# Side-chain swaps in a minibinder for a Nakamurella 4'-phosphopantetheinyl transferase

The target, the Nakamurella transferase: MREIGVWTVDLHGLPADGELLDEDERARWRRLRTVGLRARFAAAHWARRTILGDCVGVDPAALRFTTGRWGKPELADGSIFHSLSHCGAVAMVAVSADAPVGVDIEAVRPDLPAGRLARTFFPAPEARAVEAAADPPARYIRLWTRKEAAGKVVGLNLDRTLRIGVVDAATGPVPLERLDGGPAVGRITDIAAPGALLAAVARLGPEPFTVRMSSLAPVPA

The starting minibinder, 63 residues long: MDLIERLEKNEDTYITEEEVEELIKIFEEADEEKKKSIMNKVLKFIKKFIKSNIDKIEEKDEN

The two are predicted to dock like this:
């Protein structure tokens, strides 16, 4: 049985000083424009290292990452697949033992011009779903999270990611178009997120998977 | 200087709803060659707009 582990992490109170970041992570961290953004980045990456270290039995500081073909961080030893996403003070880490995985978490933005954006950038069936929804911004973000999770599985750029058709994703495999043109399929499911956040997780391959949801306990003061 | 150039130079600022509407208009009015050249830039700014609401709310709560 294929299983994806997903940790939901409250970033408040986690180590946020950047001590655990490697040089590539620290370079990205320094480019963030506010103290709050830098703190959340550092905490999210601390959480990623802590979760992955526990999964593979390695000190979090000893983990090494490479940049995958499309810019996605991968564990250098290839031991497990993972994905990190964070929004505000919440992060999610998805882990898979046997296939590429993607996770995305987003906030609903009520002032989003959702119908116009969907007509412009989403496939027509999804634009119709957004326009017909009782809450078009929420529907847009729901589809957006599915697309982003799926795109991370194959490492697509944002343009190609938004073209993935996800309106009926819960019913079966979803075609994924690799940048090199090779055929692929994935599976996508919505997952629970705190408050008004929306999230989805995706895995490469046609087979159903289950999701085990966990949380990371806050570090004691 | 056009909007896309301004937003690229000022990556540290939040994007407003009005700027998102202008980006969509620029994209819709562009010919196919221009659309291909600006597509990923426009989408990156829209993604930044989506993210920025939660960032603003949490920054206010931190104060």
């Amino acid at each position: 049985m294929r299983e994806i582990g997903v940790w939901t992490v409250d970033l408040h109170g986690l180590p946020a000083d950047g001590e655990l970041l490697d040089e590539d992570e620290r370079a990205r961290w320094r480019r963030l424009r506010t103290v709050g953004l830098r703190a959340r980045f550092a905490a999210a990456h601390w959480a990623r290292r802590t979760i992955l270290g526990d999964c593979v039995g390695v000190d979090p500081a000893a983990l090494r990452f490479t940049t995958g073909r499309w810019g996605k961080p991968e564990l250098a030893d290839g031991s497990i697949f993972h994905s990190l996403s964070h929004c505000g003070a919440v992060a999610m880490v998805a882990v898979s033992a046997d296939a590429p995985v993607g996770v995305d978490i987003e906030a609903v933005r009520p002032d989003l011009p959702a119908g116009r954006l969907a007509r412009t950038f989403f496939p027509a069936p999804e634009a119709r779903a957004v326009e017909a929804a009782a809450d078009p911004p929420a529907r847009y973000i729901r589809l957006w999270t599915r697309k982003e999770a799926a795109g991370k599985v194959v490492g697509l750029n944002l343009d190609r990611t938004l073209r993935i058709g996800v309106v009926d994703a819960a019913t079966g495999p979803v075609p994924l178009e690799r940048l090199d043109g090779g055929p692929a399929v994935g599976r996508i499911t919505d997952i629970a997120a705190p408050g008004a956040l929306l999230a989805a997780v995706a895995r490469l391959g046609p087979e159903p998977f289950t999701v085990r949801m966990s949380s990371l306990a806050p570090v004691p003061a | 200087m056009d909007l896309i150039e301004r937003l690229e130079k000022n990556e540290d600022t939040y994007i407003t709803e009005e700027e998102v509407e202008e980006l969509i208009k620029i994209f819709e009015e562009a010919d196919e060659e221009k659309k291909k050249s600006i597509m990923n830039k426009v989408l990156k700014f829209i993604k930044k707009f989506i993210k920025s609401n939660i960032d603003k709310i949490e920054e206010k709560d931190e104060n």

The binder's second and third helices lie against a hydrophobic patch formed by the target's L112, L117, F121, I141, W144, L158 and L162. Charged target residues, including R109, R116 and E106, border it. All structures and binding effects here are computed by a predictive model, not measured.

Each variant is compared with the parent sequence, meaning the best design so far. Swaps are always in the binder.

## 1. E17D and F49I

This pair weakens predicted binding. D17 gains a salt bridge to the target's R109 but stays near its like-charged D111. I49 still touches R109, but loses the backbone hydrogen bond to it and the packing on the target's L112. A shorter, branched side chain may fill this spot poorly. Neither swap is kept.

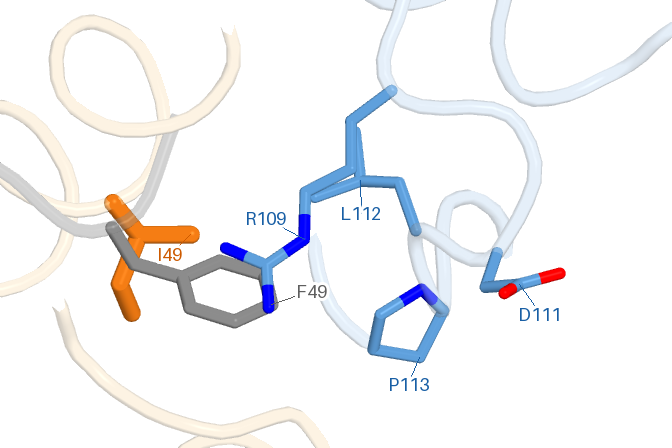
F49I beside the target's R109 and L112, with the old side chain gray, the new one orange and target residues blue. Here and below, any dashes link polar atoms that lie close in one sampled model; the description keeps to bonds found in a majority of the models.

## 2. Y14W, I24W, I54V and E62Q

Basically, these swaps push predicted binding sharply downward, and all are dropped. Q62 gives up a salt bridge to the target's R40, and W14 only grazes its T34. W24 and V54 keep their old partners, though neighboring binder contacts with the target's P113 and T120 disappear. Tryptophan may crowd position 24, but no single cause stands out.

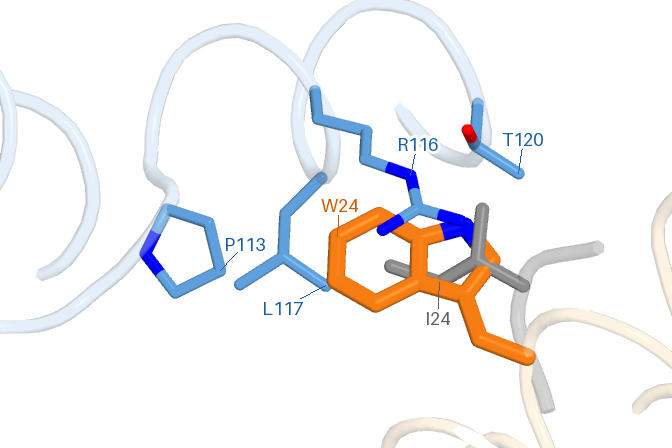
I24W beside the target's R116 and L117.

## 3. E21I, N40Q, K47I and F49M

It seems that this set is unfavorable to modelled binding, so the parent sequence stands. I21 and I47 keep their packing but cannot form the salt bridges to the target's R116 and E148. Q40 loses a hydrogen bond to the backbone of the target's D159. M49 touches more of the target's R109 to P113 loop, evidently without compensating.

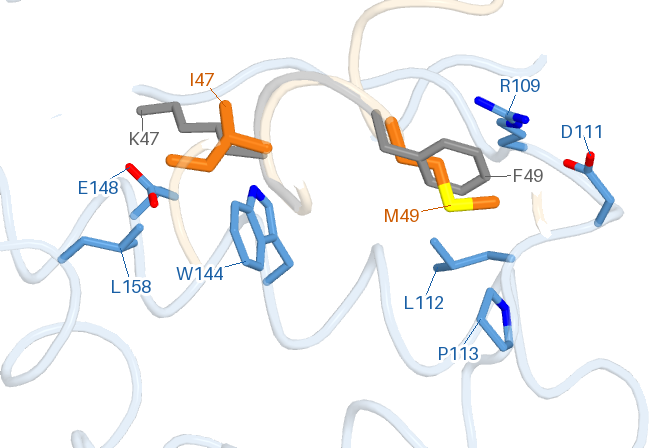
F49M and K47I with the target's R109, L112, W144 and E148.

## 4. E17G and E21S

So here's the deal with this variant: it is predicted to bind the target about the same. G17 removes an acid near the target's D111, while S21 gives up packing on its P113 and the salt bridge to its R116. Either the effects cancel or both are minor. The parent sequence stays.

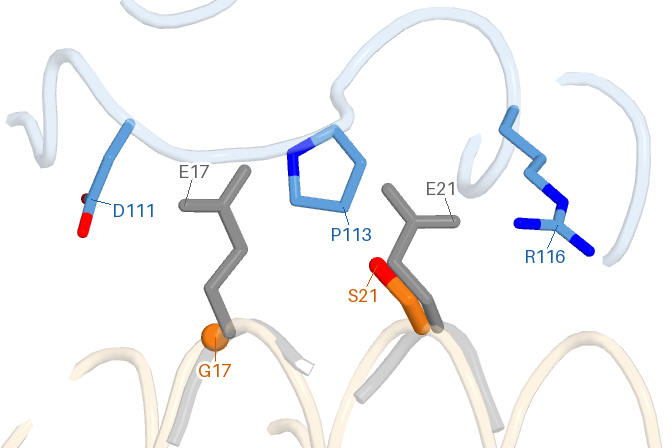
E21S and E17G near the target's D111, P113 and R116.

## 5. I46R and I50L

If these swaps are made, predicted binding is likely to be far poorer, so neither is kept. The model cannot place this binder reliably, leaving no new contacts to read. Originally I46 rests on the target's L117 and F121, and I50 on its L112, I141 and W144. Burying arginine's charge there is a plausible problem, though leucine may contribute.

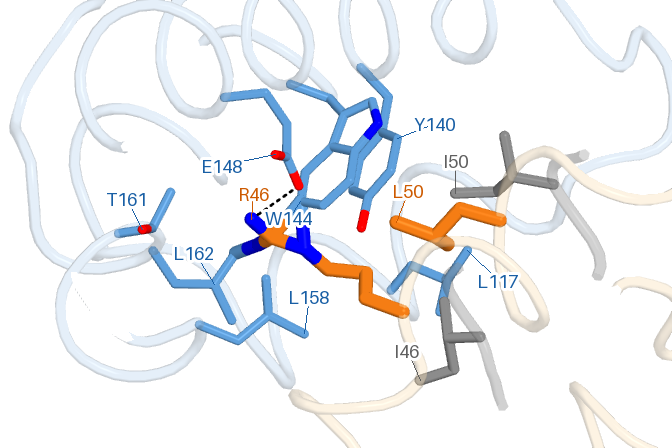
I50L and I46R with the target's L117, W144 and L158.

## 6. N40I, L43P, K44W and F49W

These swaps greatly weaken predicted binding and are discarded. Unlike leucine, P43 misses the target's F121 and D159, and proline tends to disrupt a helix. I40 and W49 lose hydrogen bonds to the target's D159 and R109, respectively. Added packing, W44 on the target's L158 and W49 on its P113, apparently cannot make up for this.

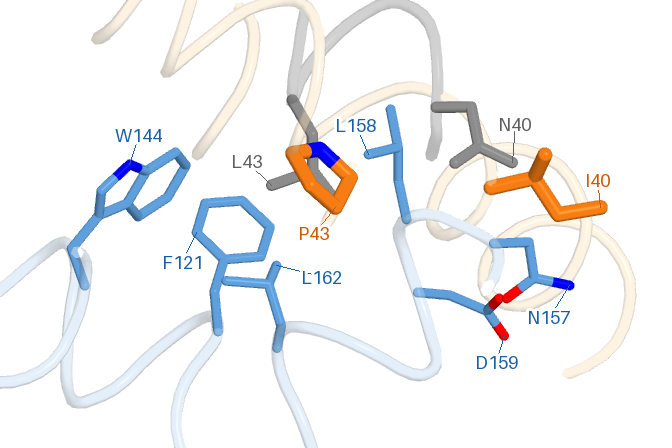
L43P and N40I beside the target's F121, L158 and D159.

## 7. N53Y and K60E

Basically, this pair pushes predicted binding upward, and both swaps enter the parent sequence. Where asparagine touches only the target's R109, Y53 spreads across V108, R109 and P110. A flat ring suits the nonpolar parts of that loop. Position 60 has no lasting contact before or after, so tyrosine is the likelier contributor, although the charge reversal could matter.

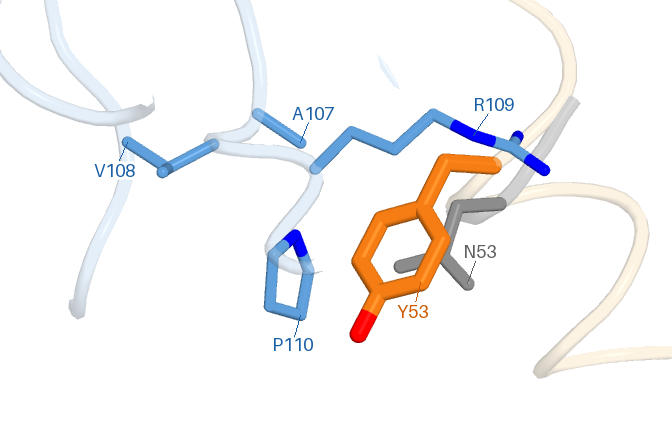
N53Y against the target's V108, R109 and P110.

## 8. E17V, F27Y, K51Y and E59D

It seems that this set is favorable to modelled binding, and all four swaps are carried forward. The binder shifts its pose. D59 leaves the target's R33 for a salt bridge to K152 and hydrogen bonds to S85 and the H86 backbone, despite the nearby acidic D104.

V17 trades an acid beside the target's D111 for packing on its P113. Y27 still rests on the target's T120 and F121, while Y51 loses lysine's salt bridge to the target's E106. The binder's E60 now pairs with the target's R28 and R48. The resettled tail may explain the gain, but no swap is isolated.

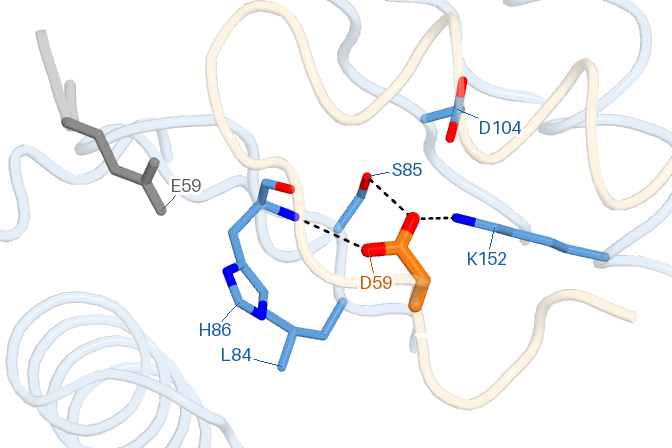
E59D near the target's S85, H86 and K152, with the old binder laid onto the new pose.

## 9. Y53K and I57P

So here's the deal with this variant: it is predicted to bind worse, and is dropped. K53 loses the target's V108 and P110 and puts a positive charge beside its R109. P57 keeps the target's H86 but lets go of L32 and L37. Both swaps shed nonpolar packing, which probably costs.

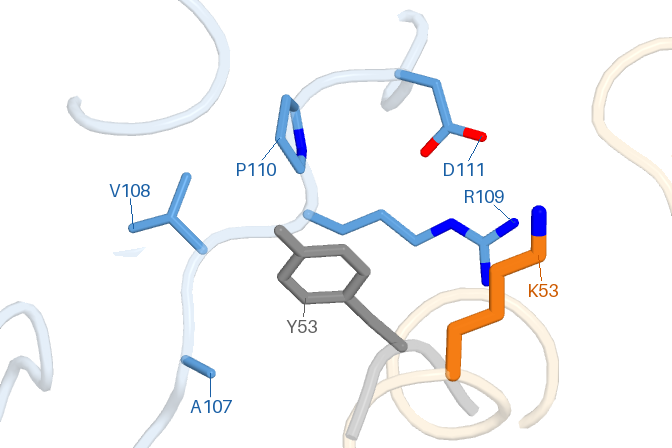
Y53K beside the target's V108, R109 and P110.

## 10. E21A, L43E, I50L and Y51Q

If these swaps are made, binding is expected to be much poorer, so none is kept. The pose moves, and E43 retains only the target's L162, losing F121, L158 and D159. An acid on this greasy patch is the leading suspect. L50 keeps its partners, A21 loses its hold on the target's P113 and R116, and position 51 remains marginal.

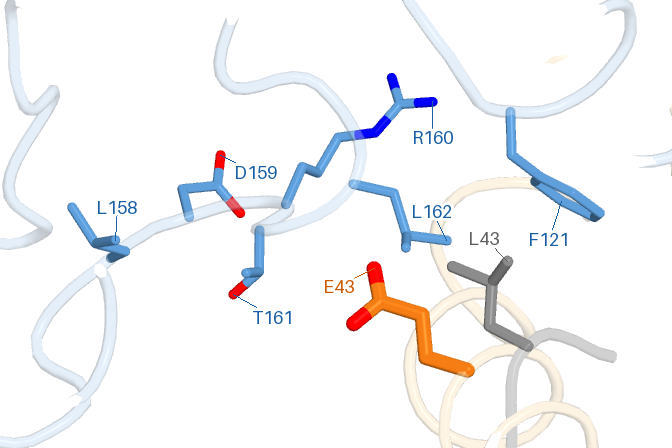
L43E with the target's F121, L158, D159 and L162.

## 11. K25Q and E60Y

This pair has essentially no effect on predicted binding and is not adopted. Q25 gains a hydrogen bond to the target's R116. Y60 exchanges salt bridges to the target's R28 and R48 for packing on G71, K72 and K152, while keeping P73. The new contacts may offset the lost ones.

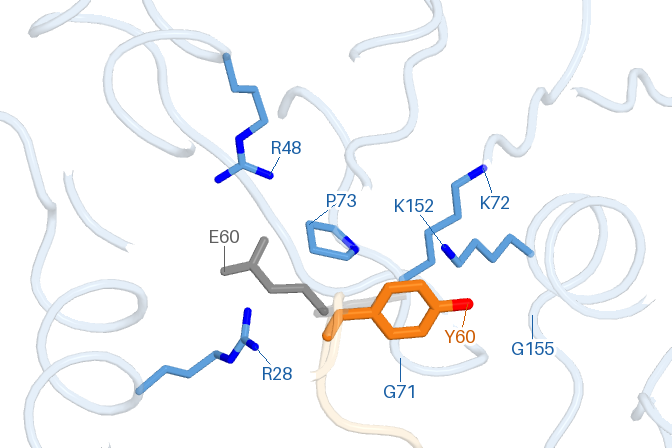
E60Y among the target's R28, R48, K72 and P73.

## 12. E21L, I50L, Y53E and E60D

Basically, these swaps push predicted binding downward, and the parent sequence stands. E53 touches only the target's R109, losing V108 and P110, which again suggests the ring matters. D60 keeps its salt bridges but no longer reaches the target's H45. L21 loses the salt bridge to the target's R116, and L50 keeps isoleucine's partners.

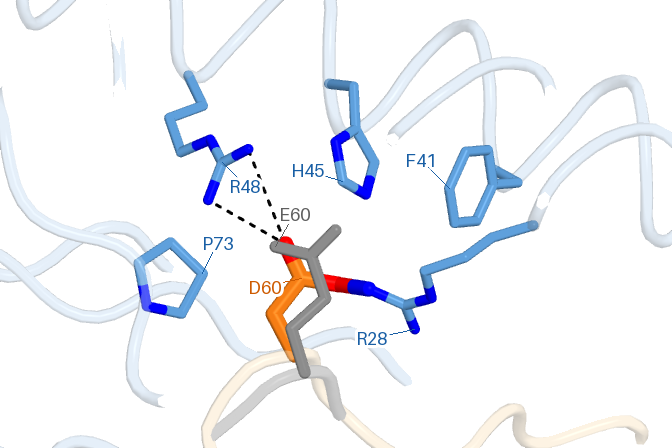
E60D near the target's R28, H45 and R48.

## 13. E21D, F49M, Y53K and E60D

It seems that this set is strongly unfavorable to modelled binding, so it is discarded. K53 gains a salt bridge to the target's D111, but crowds the like-charged R109 and loses tyrosine's broad packing. D21 slips off the target's P113. M49 keeps its contacts and D60 its salt bridges, so the contacts do not fully explain so large a drop.

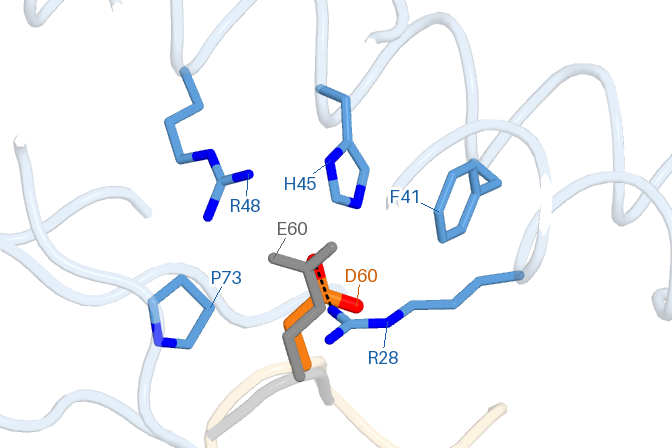
E60D with the target's R28, H45, R48 and P73.

## 14. S52A, Y53I, D59L and N63D

So here's the deal with this variant: predicted binding is worse, and nothing carries over. L59 abandons the target's S85, H86 and K152 for L37, and the binder's K56 loses polar contacts too. A52 cannot hydrogen bond to the target's R109, which is all that I53 packs against. D63 trades hydrogen bonds to the target's W70 and L158 for a salt bridge to R28. Disruption of the tail's polar network is one plausible cause.

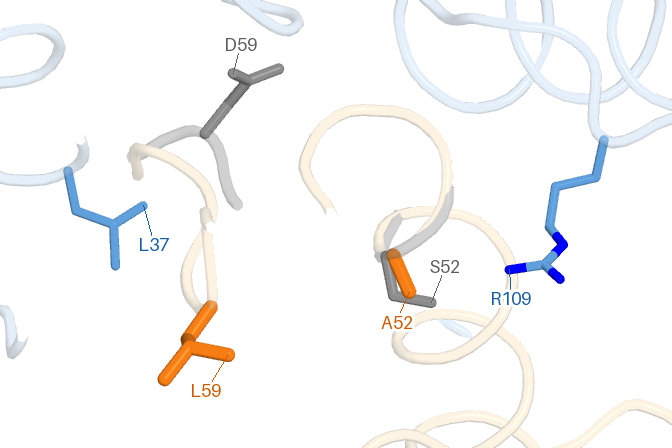
D59L and S52A with the target's L37 and R109, the old binder laid onto the new pose.

## 15. E21P, Y27F, I57V and D61W

If these swaps are made, predicted binding is likely to be poorer, so they are dropped. W61 packs on the target's K72 and K152 but forfeits aspartate's salt bridges to them and its hydrogen bond to S83. Those lysines probably prefer an acid. V57 loses the target's H86, P21 brings proline into a helix, and F27 keeps tyrosine's partners.

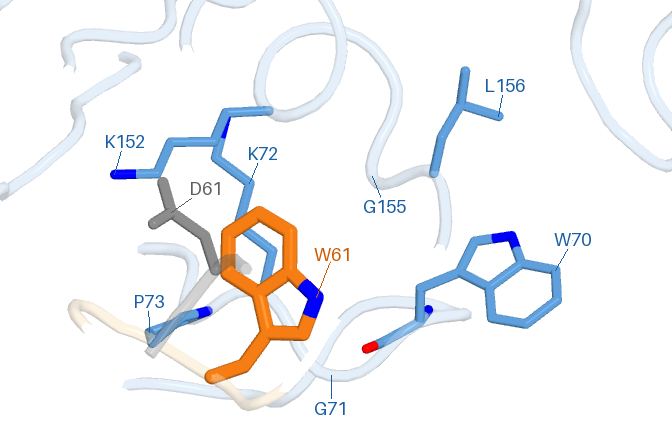
D61W beside the target's G71, K72 and K152.

## 16. E21L and I54S

This pair has no real effect on predicted binding, and the parent sequence stays. L21 keeps the target's P113 without the R116 salt bridge, again suggesting that this bridge is dispensable. S54 gives up packing on the target's C87 and A107, and its backbone hydrogen bonds to G88 in place of R40. The binder's D55 picks up a salt bridge to that arginine, perhaps compensating.

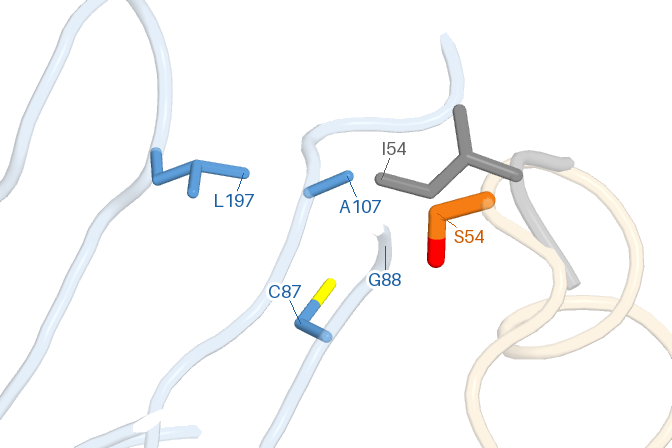
I54S near the target's C87, G88 and A107.

## 17. Y27M, L43E, Y53A and I54M

Basically, these swaps push predicted binding far downward, and none survives. E43 keeps leucine's partners this time, but sets a charge against the hydrophobic patch and beside the target's acidic D159. Packing thins elsewhere: M27 loses the target's F121, A53 its V108 and P110, and M54 its A107. The damage is probably shared.

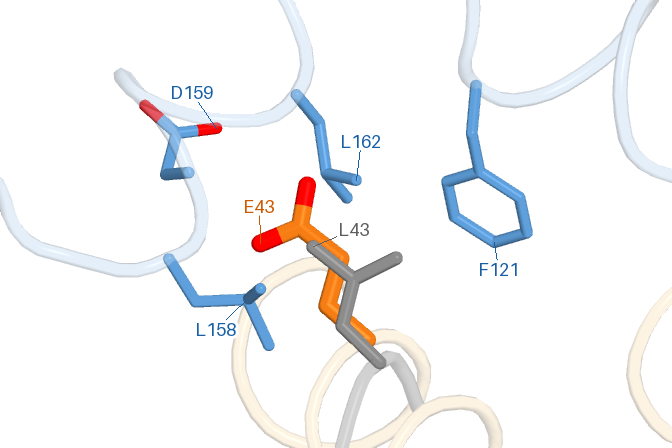
L43E against the target's F121, L158 and D159.

## 18. E28D and D55L

It seems that this pair is unfavorable to modelled binding, so neither is kept. The shorter D28 still hydrogen bonds to the target's T120 but loses the salt bridge to R116. L55 gains packing on the target's L37, while the binder's K56 and E60 lose salt bridges to the target's E106 and R28, respectively. Either swap could be responsible.

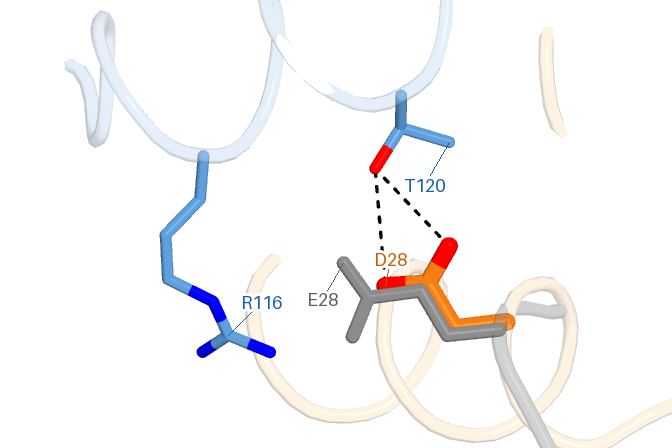
E28D beside the target's R116 and T120.

## What this target wants from a binder

The best design is variant 8, which carries E17V, F27Y, K51Y, N53Y, E59D and K60E. It is predicted to bind far better than the start, with a confidently modelled interface.

Its sequence: MDLIERLEKNEDTYITVEEVEELIKIYEEADEEKKKSIMNKVLKFIKKFIYSYIDKIEDEDEN

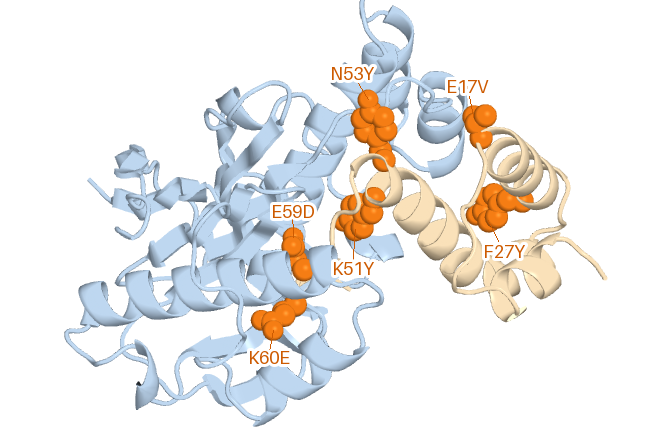
The final complex, with the target pale blue, the binder pale orange and side chains that differ from the start as orange spheres.

The predictions favor a hydrophobic core of binder residues I24, L43, I46, F49 and I50 against the target's L112, L117, F121, W144 and their neighbors. They also favor aromatic rings at binder position 27, over the target's F121, and at 53, over its V108 to P110. Every variant replacing Y53 fares worse, though always alongside other swaps.

In the binder's tail, they favor I57 against the target's L32 and L37, and complementary charges: K56 toward the target's D104 and E106, and D59 and D61 toward its K152 and K72. On the second helix, glutamate at 28 reaches the target's R116. Binder positions 21 and 60 look more forgiving, and 54 accepts serine in one variant.

The predictions argue against charges at 43 or 46, proline within the helices, and trading the tail's acids at 59 and 61 for hydrophobic groups. Because every variant combines swaps, these preferences are inferred from patterns across designs.